Student: The target is ribosomal protein L7Ae from Pseudobutyrivibrio: MAVDKGLNMISMAMKAGRLVSGEFACEQAIKDGVGELCIVATDASDNTKKSFSNSCEFYDVKYVEYGTKESLGHAIGKEYRASIVVCDENLSLSILDKILK

The starting minibinder is: SARAELEARLNRIMGEIIHSYAPEFKLIAIRLAAEIPDALRDPGARRELIAGLRQAAQHGDPEDREKFQRVIEQLQ

Predicted structure:
Amino acid sequence: MAVDKGLNMISMAMKAGRLVSGEFACEQAIKDGVGELCIVATDASDNTKKSFSNSCEFYDVKYVEYGTKESLGHAIGKEYRASIVVCDENLSLSILDKILK
Amino acid sequence: SARAELEARLNRIMGEIIHSYAPEFKLIAIRLAAEIPDALRDPGARRELIAGLRQAAQHGDPEDREKFQRVIEQLQ
């Protein structure tokens, strides 16, 4: 069966302590300079997508839409998560490589 | 709701800590704040968050230690 290597790397980033999730924590990571890559679920609300894309543009954080609330939540040991922020440059580049291919 | 108001209050205190922290410690504080919603719903998550807050307070400066203690008290 196909393995989602992007979600696997997201799981590893969480276990390494280099990922936060949830609206407040993600906004803090973006605003305070520790966030490198913001991933918003493709089934997140339009308001959520607009809010994070605007914040990421303003603070120069990479932004992508990927996965679902369910798959992102599952990857990090939660039920549903509309957003996550990866807080490590090398991990963020590796995750992007898997997501974009 | 009372839970939503408590969450907002805790986030405000944590935001003050995060803003004032040295860069190498900001992620630790943000990761702790990320656990607040679960801690308000689950006693096990609450105990773990309190333990993490106590540990972070030991390594923070004295002003942030007081803010961590305020968060802990509201979780108890």

Tutor: The structures and binding effects here are all model predictions, so experiments might show something different.

Student: What would you expect the binder substitutions Asn11 to Ser, Arg31 to Gln and Glu48 to Gln to do to binding?

Tutor: Weaken it greatly, by prediction, so the starting design remains the current lead. Ser11 keeps the contact with target Phe24, and Gln31 trades packing against target Gly17 for backbone hydrogen bonds to target Gly17 and Leu19. Position 48 lies off the interface. Binder Glu35 and Asp38 lose their salt bridges to target Lys78, which may outweigh the new bonds.

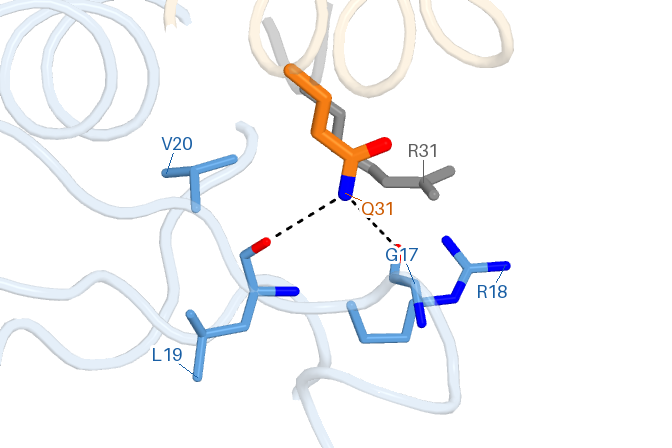
Arg31 to Gln beside target Gly17 through Val20, with the old side chain gray, the new one orange and target residues blue. Each close-up shows one of several predicted models, with close polar atoms joined by dashes; only those that persist from model to model count as bonds in the text.

Student: Claim: Ala8 to Arg, His19 to Thr, Ile30 to Val and Ala33 to Met make a better binder. Agree or disagree?

Tutor: Agree, it is predicted to bind better and becomes the current lead. In the second helix, Ala33 meets only target Phe24, while the longer, flexible methionine also reaches target Ala25 and Gln28. Val30 keeps target Val20 and Ala25 but releases Gln28 and Ala29, perhaps making room. Arg8 and Thr19 only graze the target. No substitution can be credited alone.

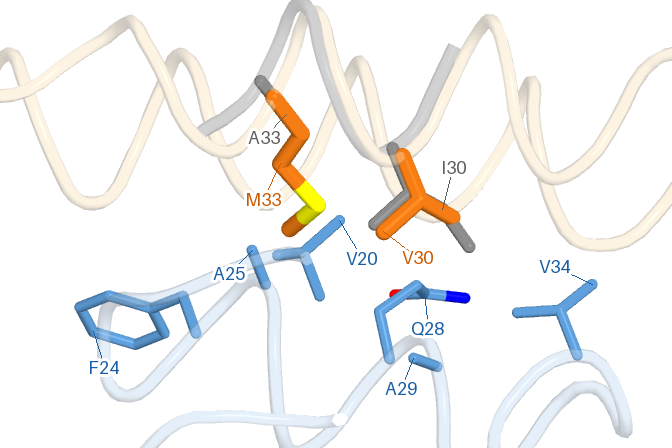
Ile30 to Val and Ala33 to Met, with target Val20, Phe24, Ala25, Gln28 and Ala29.

Student: Are Asn11 to Asp, Lys26 to Glu, Leu27 to Ala and Ala34 to Ser bad news for binding?

Tutor: Yes, predicted binding is far worse, with no reliable placement on the target. In the current lead, Lys26 forms a salt bridge with target Asp32, and Leu27 rests against target Arg18 and Cys87. Glutamate could repel that aspartate, and alanine probably leaves a gap.

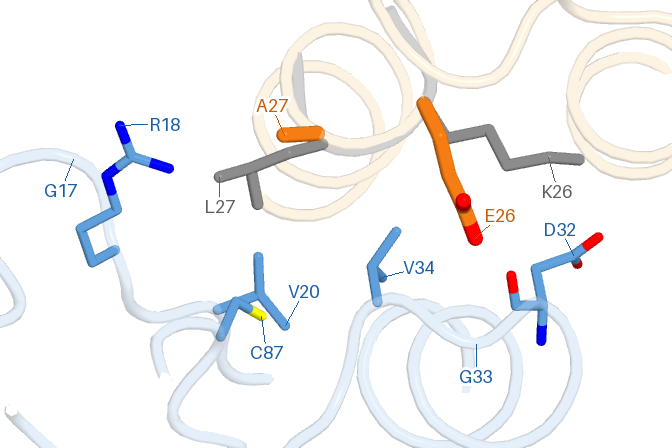
Leu27 to Ala and Lys26 to Glu, overlaid on the earlier pose near target Arg18, Asp32 and Cys87.

Student: Tell me whether Asn11 to Ser with Arg31 to Gln affects binding.

Tutor: It seems to: modelled binding weakens. Ser11 still touches target Phe24, now joined by binder Glu7, and Gln31 adds a backbone hydrogen bond to its contact with target Gly17. Such a bond need not be a net gain, since both partners give up bonds to water.

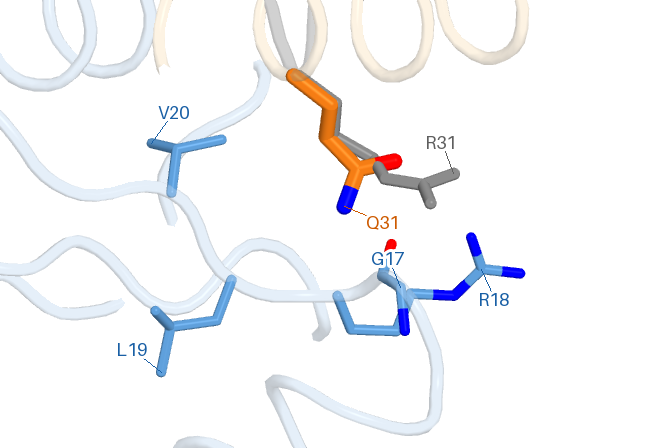
Arg31 to Gln beside target Gly17 through Val20.

Student: What should Gly15 to Leu, Lys26 to Leu, Leu27 to Ala and Arg31 to Met do to binding?

Tutor: Probably weaken it sharply, as the prediction finds no convincing bound arrangement. Leu26 cannot keep the salt bridge to target Asp32, and Ala27 offers target Arg18 and Cys87 less surface. Leucine also adds bulk where Gly15 skims target Gln28. Any of these could contribute.

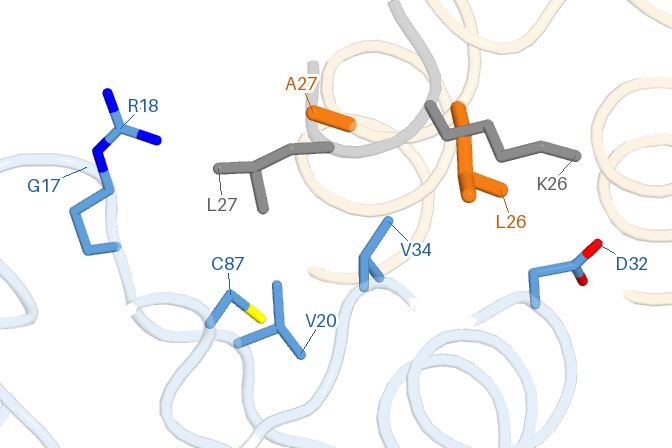
Leu27 to Ala and Lys26 to Leu, overlaid on the earlier pose near target Arg18, Asp32 and Cys87.

Student: Claim: Arg41 to Ser with Asp64 to Gln beats the current lead. Agree or disagree?

Tutor: Agree, computed binding improves, and both substitutions carry forward. Position 41 sits in the second helix and 64 in the fourth. Neither holds a lasting contact with the target before or after, so the contacts don't explain the gain.

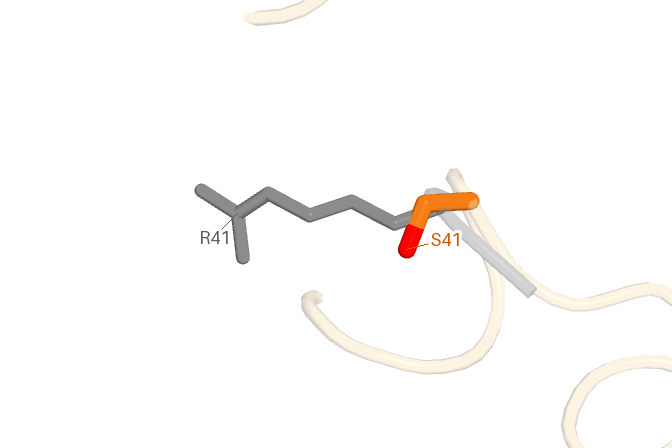
Arg41 to Ser, with no target residue near enough to draw.

Student: Are Arg8 to Ala, Gly15 to Tyr, Leu27 to Ile and Met33 to Asp bad news?

Tutor: Yes, very bad in the prediction, which cannot place the binder with confidence. Met33 lies against target Phe24, Ala25 and Gln28, where a short, charged aspartate would be costly to bury. Tyr15 may also crowd target Gln28, though this step cannot separate the causes.

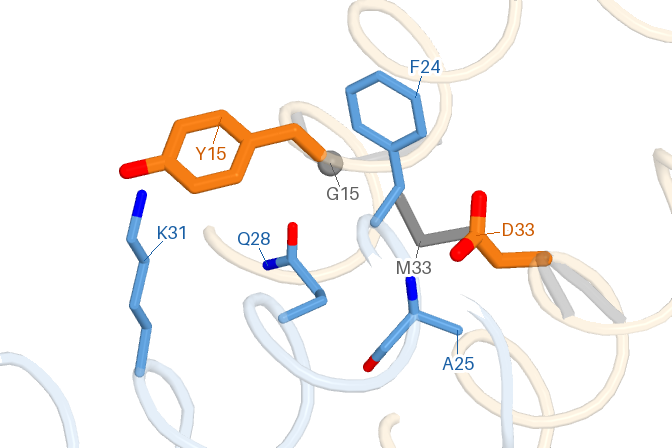
Met33 to Asp and Gly15 to Tyr, overlaid on the earlier pose near target Phe24, Ala25 and Gln28.

Student: Tell me whether Asn11 to Leu with Glu35 to Asp affects binding.

Tutor: It seems to: predicted binding falls steeply, and the binder's position becomes uncertain. Asn11 touches target Phe24, while Glu35 only brushes target Lys78. Leucine might seem a natural partner for an aromatic ring, so the old contacts offer no clear explanation.

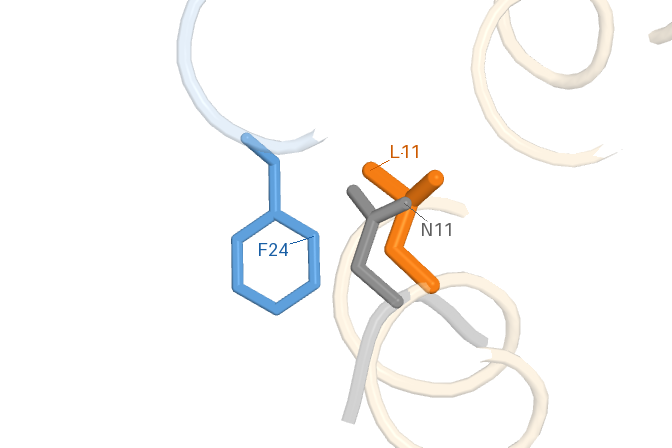
Asn11 to Leu beside target Phe24.

Student: What would you expect from Arg8 to His and Arg31 to Ala?

Tutor: Much weaker predicted binding, with the binder shifting on the target. Position 8 loses its light touch on target Phe24, and position 31 no longer reaches target Gly17. The long arginines may help hold the two helices in place.

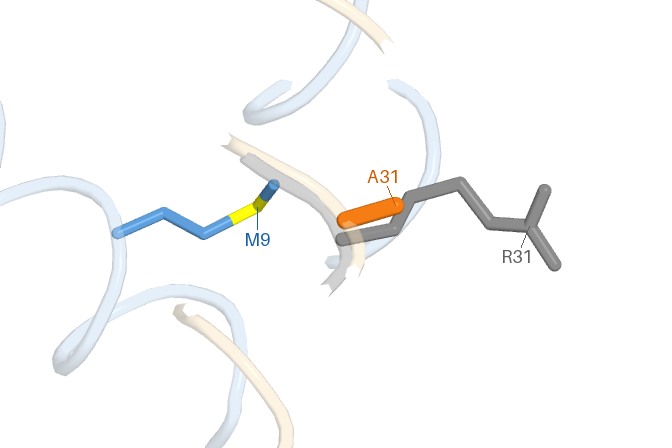
Arg31 to Ala, with the old binder overlaid on the new pose and target Met9 drawn.

Student: Claim: Asn11 to Ser, Phe25 to Leu and Glu35 to Arg improve on the current lead. Agree or disagree?

Tutor: Disagree; it is modelled to bind far worse. Ser11 keeps target Phe24 and binder Glu7 joins it, but Arg35 loses the faint contact with target Lys78, plausibly through charge repulsion. Position 25 has no steady target contact either way, though it might matter to the binder's fold.

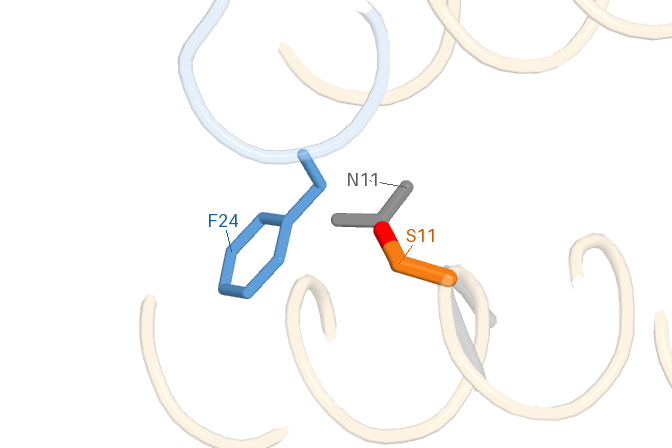
Asn11 to Ser beside target Phe24.

Student: Are Arg8 to Gln, Ile18 to Tyr, Arg31 to Lys and Ala34 to Gln bad news?

Tutor: Yes, the computed loss is large, and no dependable complex emerges. Ile18 fits against target Gln28 and Asp32, and Ala34 sits just within reach of target Val20, Ser21 and Ala25. Larger side chains at either site might push the surfaces apart.

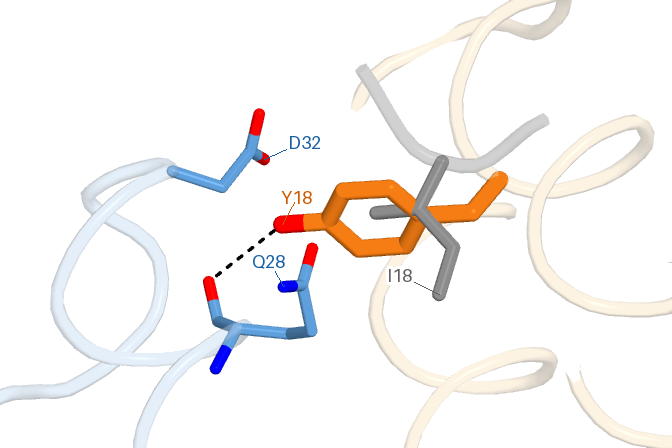
Ile18 to Tyr beside target Gln28 and Asp32.

Student: Tell me whether Ile18 to Asn, Lys26 to Gly and Leu27 to Arg affect binding.

Tutor: They seem to: predicted binding is far weaker, with no trustworthy placement. This step replaces two hydrophobic contact residues, Ile18 and Leu27, with polar ones and removes the salt bridge to target Asp32. Glycine may also loosen the second helix.

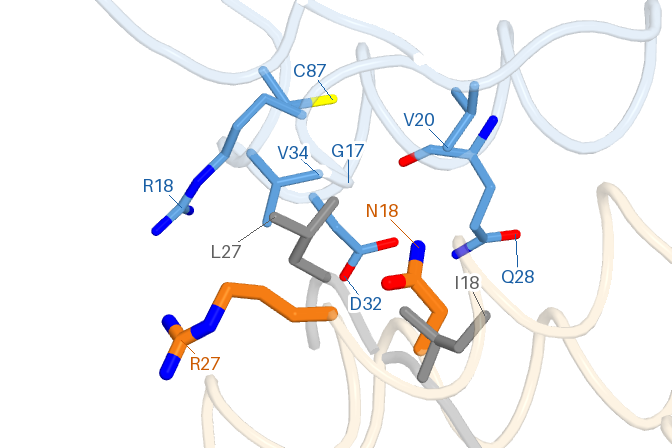
Leu27 to Arg and Ile18 to Asn, overlaid on the earlier pose near target Arg18, Gln28, Asp32 and Cys87.

Student: What should Asn11 to Ser, Tyr21 to Met and Ala45 to Lys do to binding?

Tutor: Probably strengthen it, the model says, and this becomes the current lead. Ser11 stays on target Phe24, and loop position 21 remains off the interface. Lys45 comes near target Lys78, normally an unfavorable pairing. However, binder Glu7 gains contact with target Phe24, Ala34 settles against target Val20, and Asp38 forms a salt bridge with target Arg81. That closer fit may explain the gain. Ser11 also appears in losing variants, so it cannot simply take the credit.

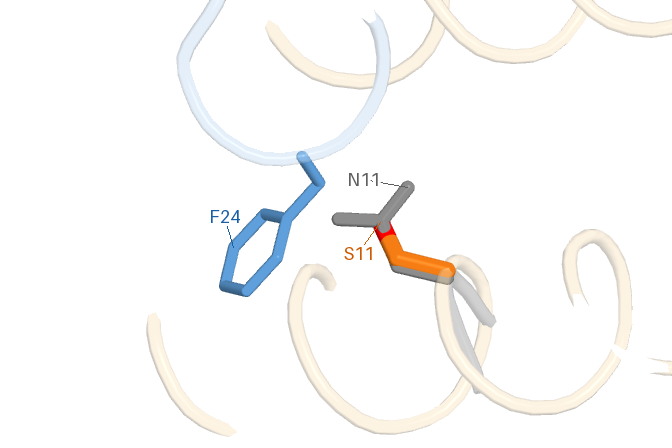
Asn11 to Ser beside target Phe24.

Student: Claim: Glu7 to His with Ala34 to Asn makes a better binder. Agree or disagree?

Tutor: Disagree; it is predicted to bind far worse. His7 keeps target Phe24, and Asn34 adds contact with target Ala25 and a backbone hydrogen bond to target Ser21. But binder Val30 loses target Ala29, Met33 loses target Ala25, and Glu35 loses its salt bridge to target Lys78. The larger asparagine may lever its neighbors away.

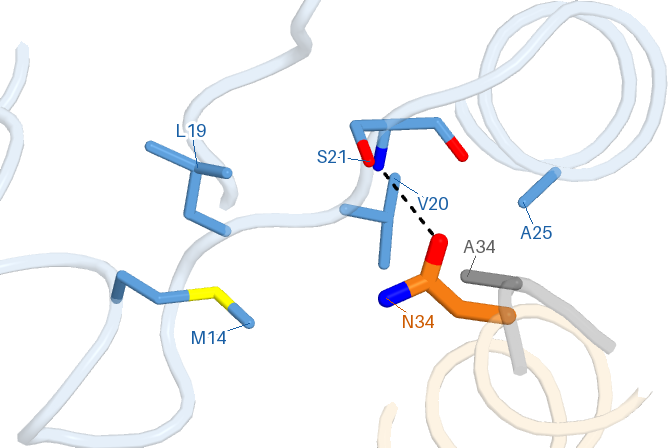
Ala34 to Asn among target Val20, Ser21 and Ala25.

Student: Are Arg8 to Lys, Leu27 to Arg and Arg31 to Tyr bad news?

Tutor: Yes, modelled binding is worse. Lys8 retains target Phe24. Arg27 leaves target Arg18 for Val34 and hydrogen bonds to the backbone of target Cys87, while Tyr31 adds contact with that cysteine and a backbone bond to target Gly17. These apparently fail to compensate as binder Val30 loses target Ala25 and Glu35 loses its bridge to target Lys78.

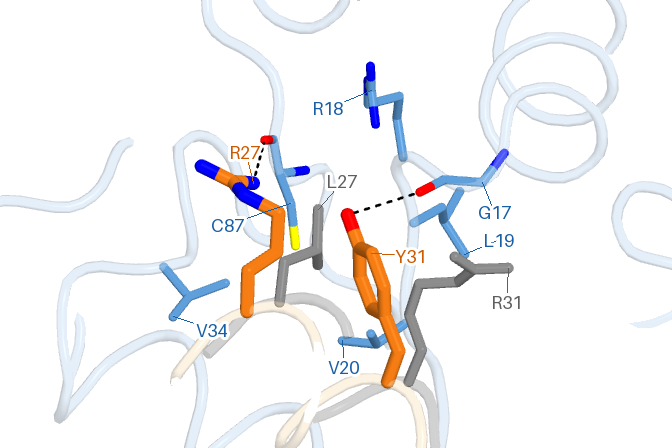
Arg31 to Tyr and Leu27 to Arg, with target Gly17, Arg18, Val20, Val34 and Cys87.

Student: Tell me whether Ile18 to Val with Ala34 to Ile affects binding.

Tutor: It seems to: computed binding drops heavily, leaving the docking unclear. Valine shortens the side chain meeting target Gln28 and Asp32. Isoleucine brings branched bulk where alanine already touches target Val20, and there may be no room for it.

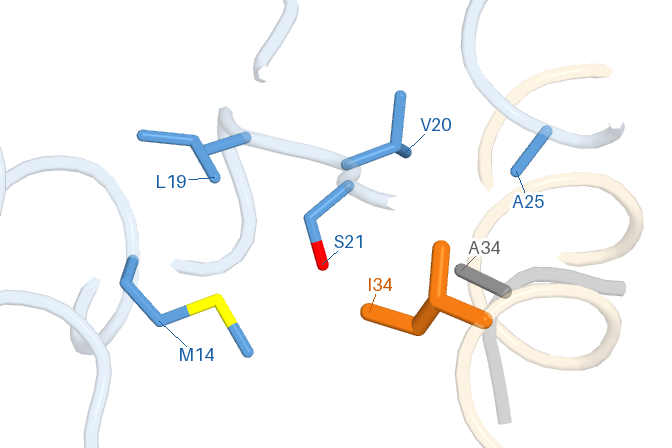
Ala34 to Ile among target Val20, Ser21 and Ala25.

Student: What would you expect from Lys26 to Thr and Asp38 to Asn?

Tutor: Much weaker binding in the prediction, with no well-defined complex. Lys26 pairs with target Asp32 and touches target Val34, while Asp38 pairs with target Lys78 and Arg81. Neutral replacements cannot form those salt bridges, suggesting that at least one of these charges matters.

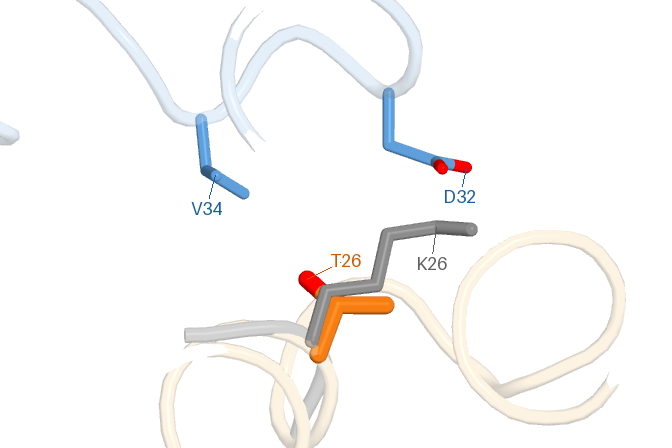
Lys26 to Thr, overlaid on the earlier pose near target Asp32 and Val34.

Student: Claim: Met33 to Val, Ala34 to Phe and Glu35 to Leu beat the current lead. Agree or disagree?

Tutor: Disagree; predicted binding is far worse, and the binder sits differently. Val33 now meets target Met12, Phe34 meets target Met9, Leu91 and Ser94, and Leu35 has no steady partner in place of target Lys78. Phenylalanine may be too large for the original site at target Val20.

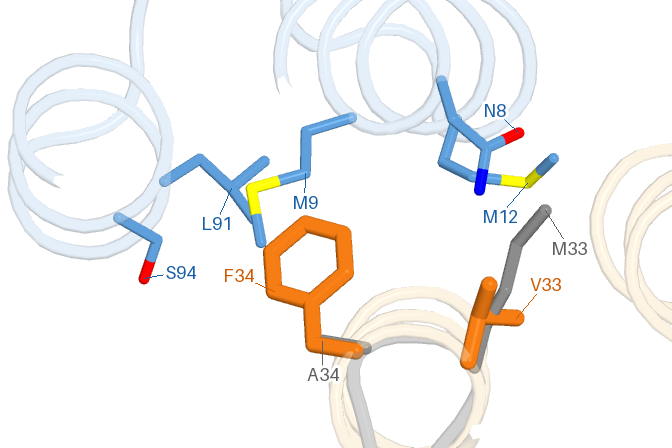
Ala34 to Phe and Met33 to Val, with the old binder overlaid on the new pose near target Met9, Met12, Leu91 and Ser94.

Student: Are Leu27 to Phe, Val30 to Thr and Arg31 to Glu bad news?

Tutor: Yes, expected binding is much weaker. Phe27 spreads onto target Gly17 and Val20, but Glu31 now hardly reaches them. Thr30 keeps target Ala29 while losing Val20 and Ala25, perhaps because its hydroxyl suits that nonpolar patch poorly. Binder Ile18 also loses target Asp32.

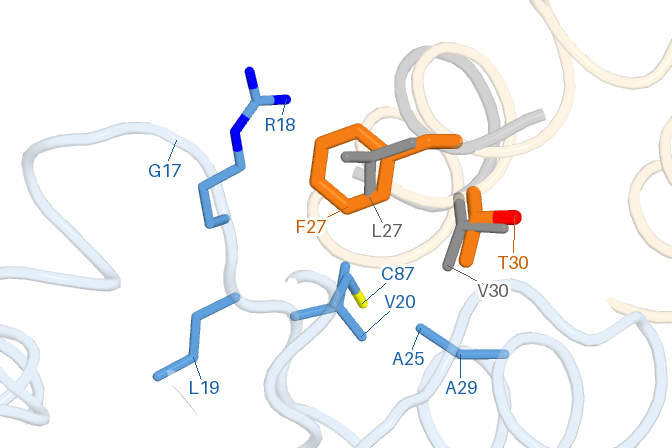
Leu27 to Phe and Val30 to Thr, with target Gly17, Val20, Ala25, Ala29 and Cys87.

Student: Which design is best overall?

Tutor: The current lead, which is predicted to bind far better than the start, with a confidently modelled interface. It carries Ala8 to Arg, Asn11 to Ser, His19 to Thr, Tyr21 to Met, Ile30 to Val, Ala33 to Met, Arg41 to Ser, Ala45 to Lys and Asp64 to Gln.

Its sequence is: SARAELERRLSRIMGEIITSMAPEFKLIAVRLMAEIPDALSDPGKRRELIAGLRQAAQHGDPEQREKFQRVIEQLQ

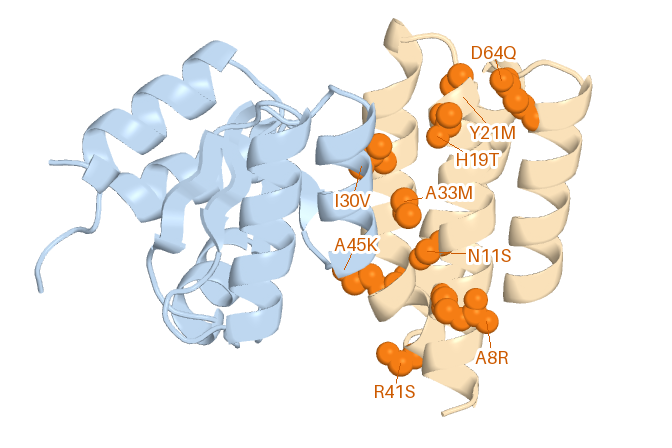
The final complex, with the target pale blue, the binder pale orange and side chains that differ from the start as orange spheres.

Student: What does this target want from a binder?

Tutor: The predictions favor a second helix with closely fitted nonpolar side chains: Leu27 against target Arg18 and Cys87, Val30 on target Val20, Ala25 and Ala29, a long Met33 across target Phe24, Ala25 and Gln28, and a small Ala34 at target Val20. Arg31 lies along target Gly17 and Val20.

Complementary charges flank that patch, with Lys26 facing target Asp32, Glu35 facing target Lys78, and Asp38 facing target Lys78 and Arg81. From the first helix, Glu7, Arg8 and Ser11 gather around target Phe24, and Ile18 covers target Gln28 and Asp32.

The predictions disfavor variants that enlarge position 34, put polar residues at 18, 27, 30 or 33, replace Arg31, or remove or reverse the flanking charges. Because every step combines substitutions, these preferences are inferences. Across the steps, the predictions favor preserving close packing and salt bridges over adding backbone hydrogen bonds at their expense.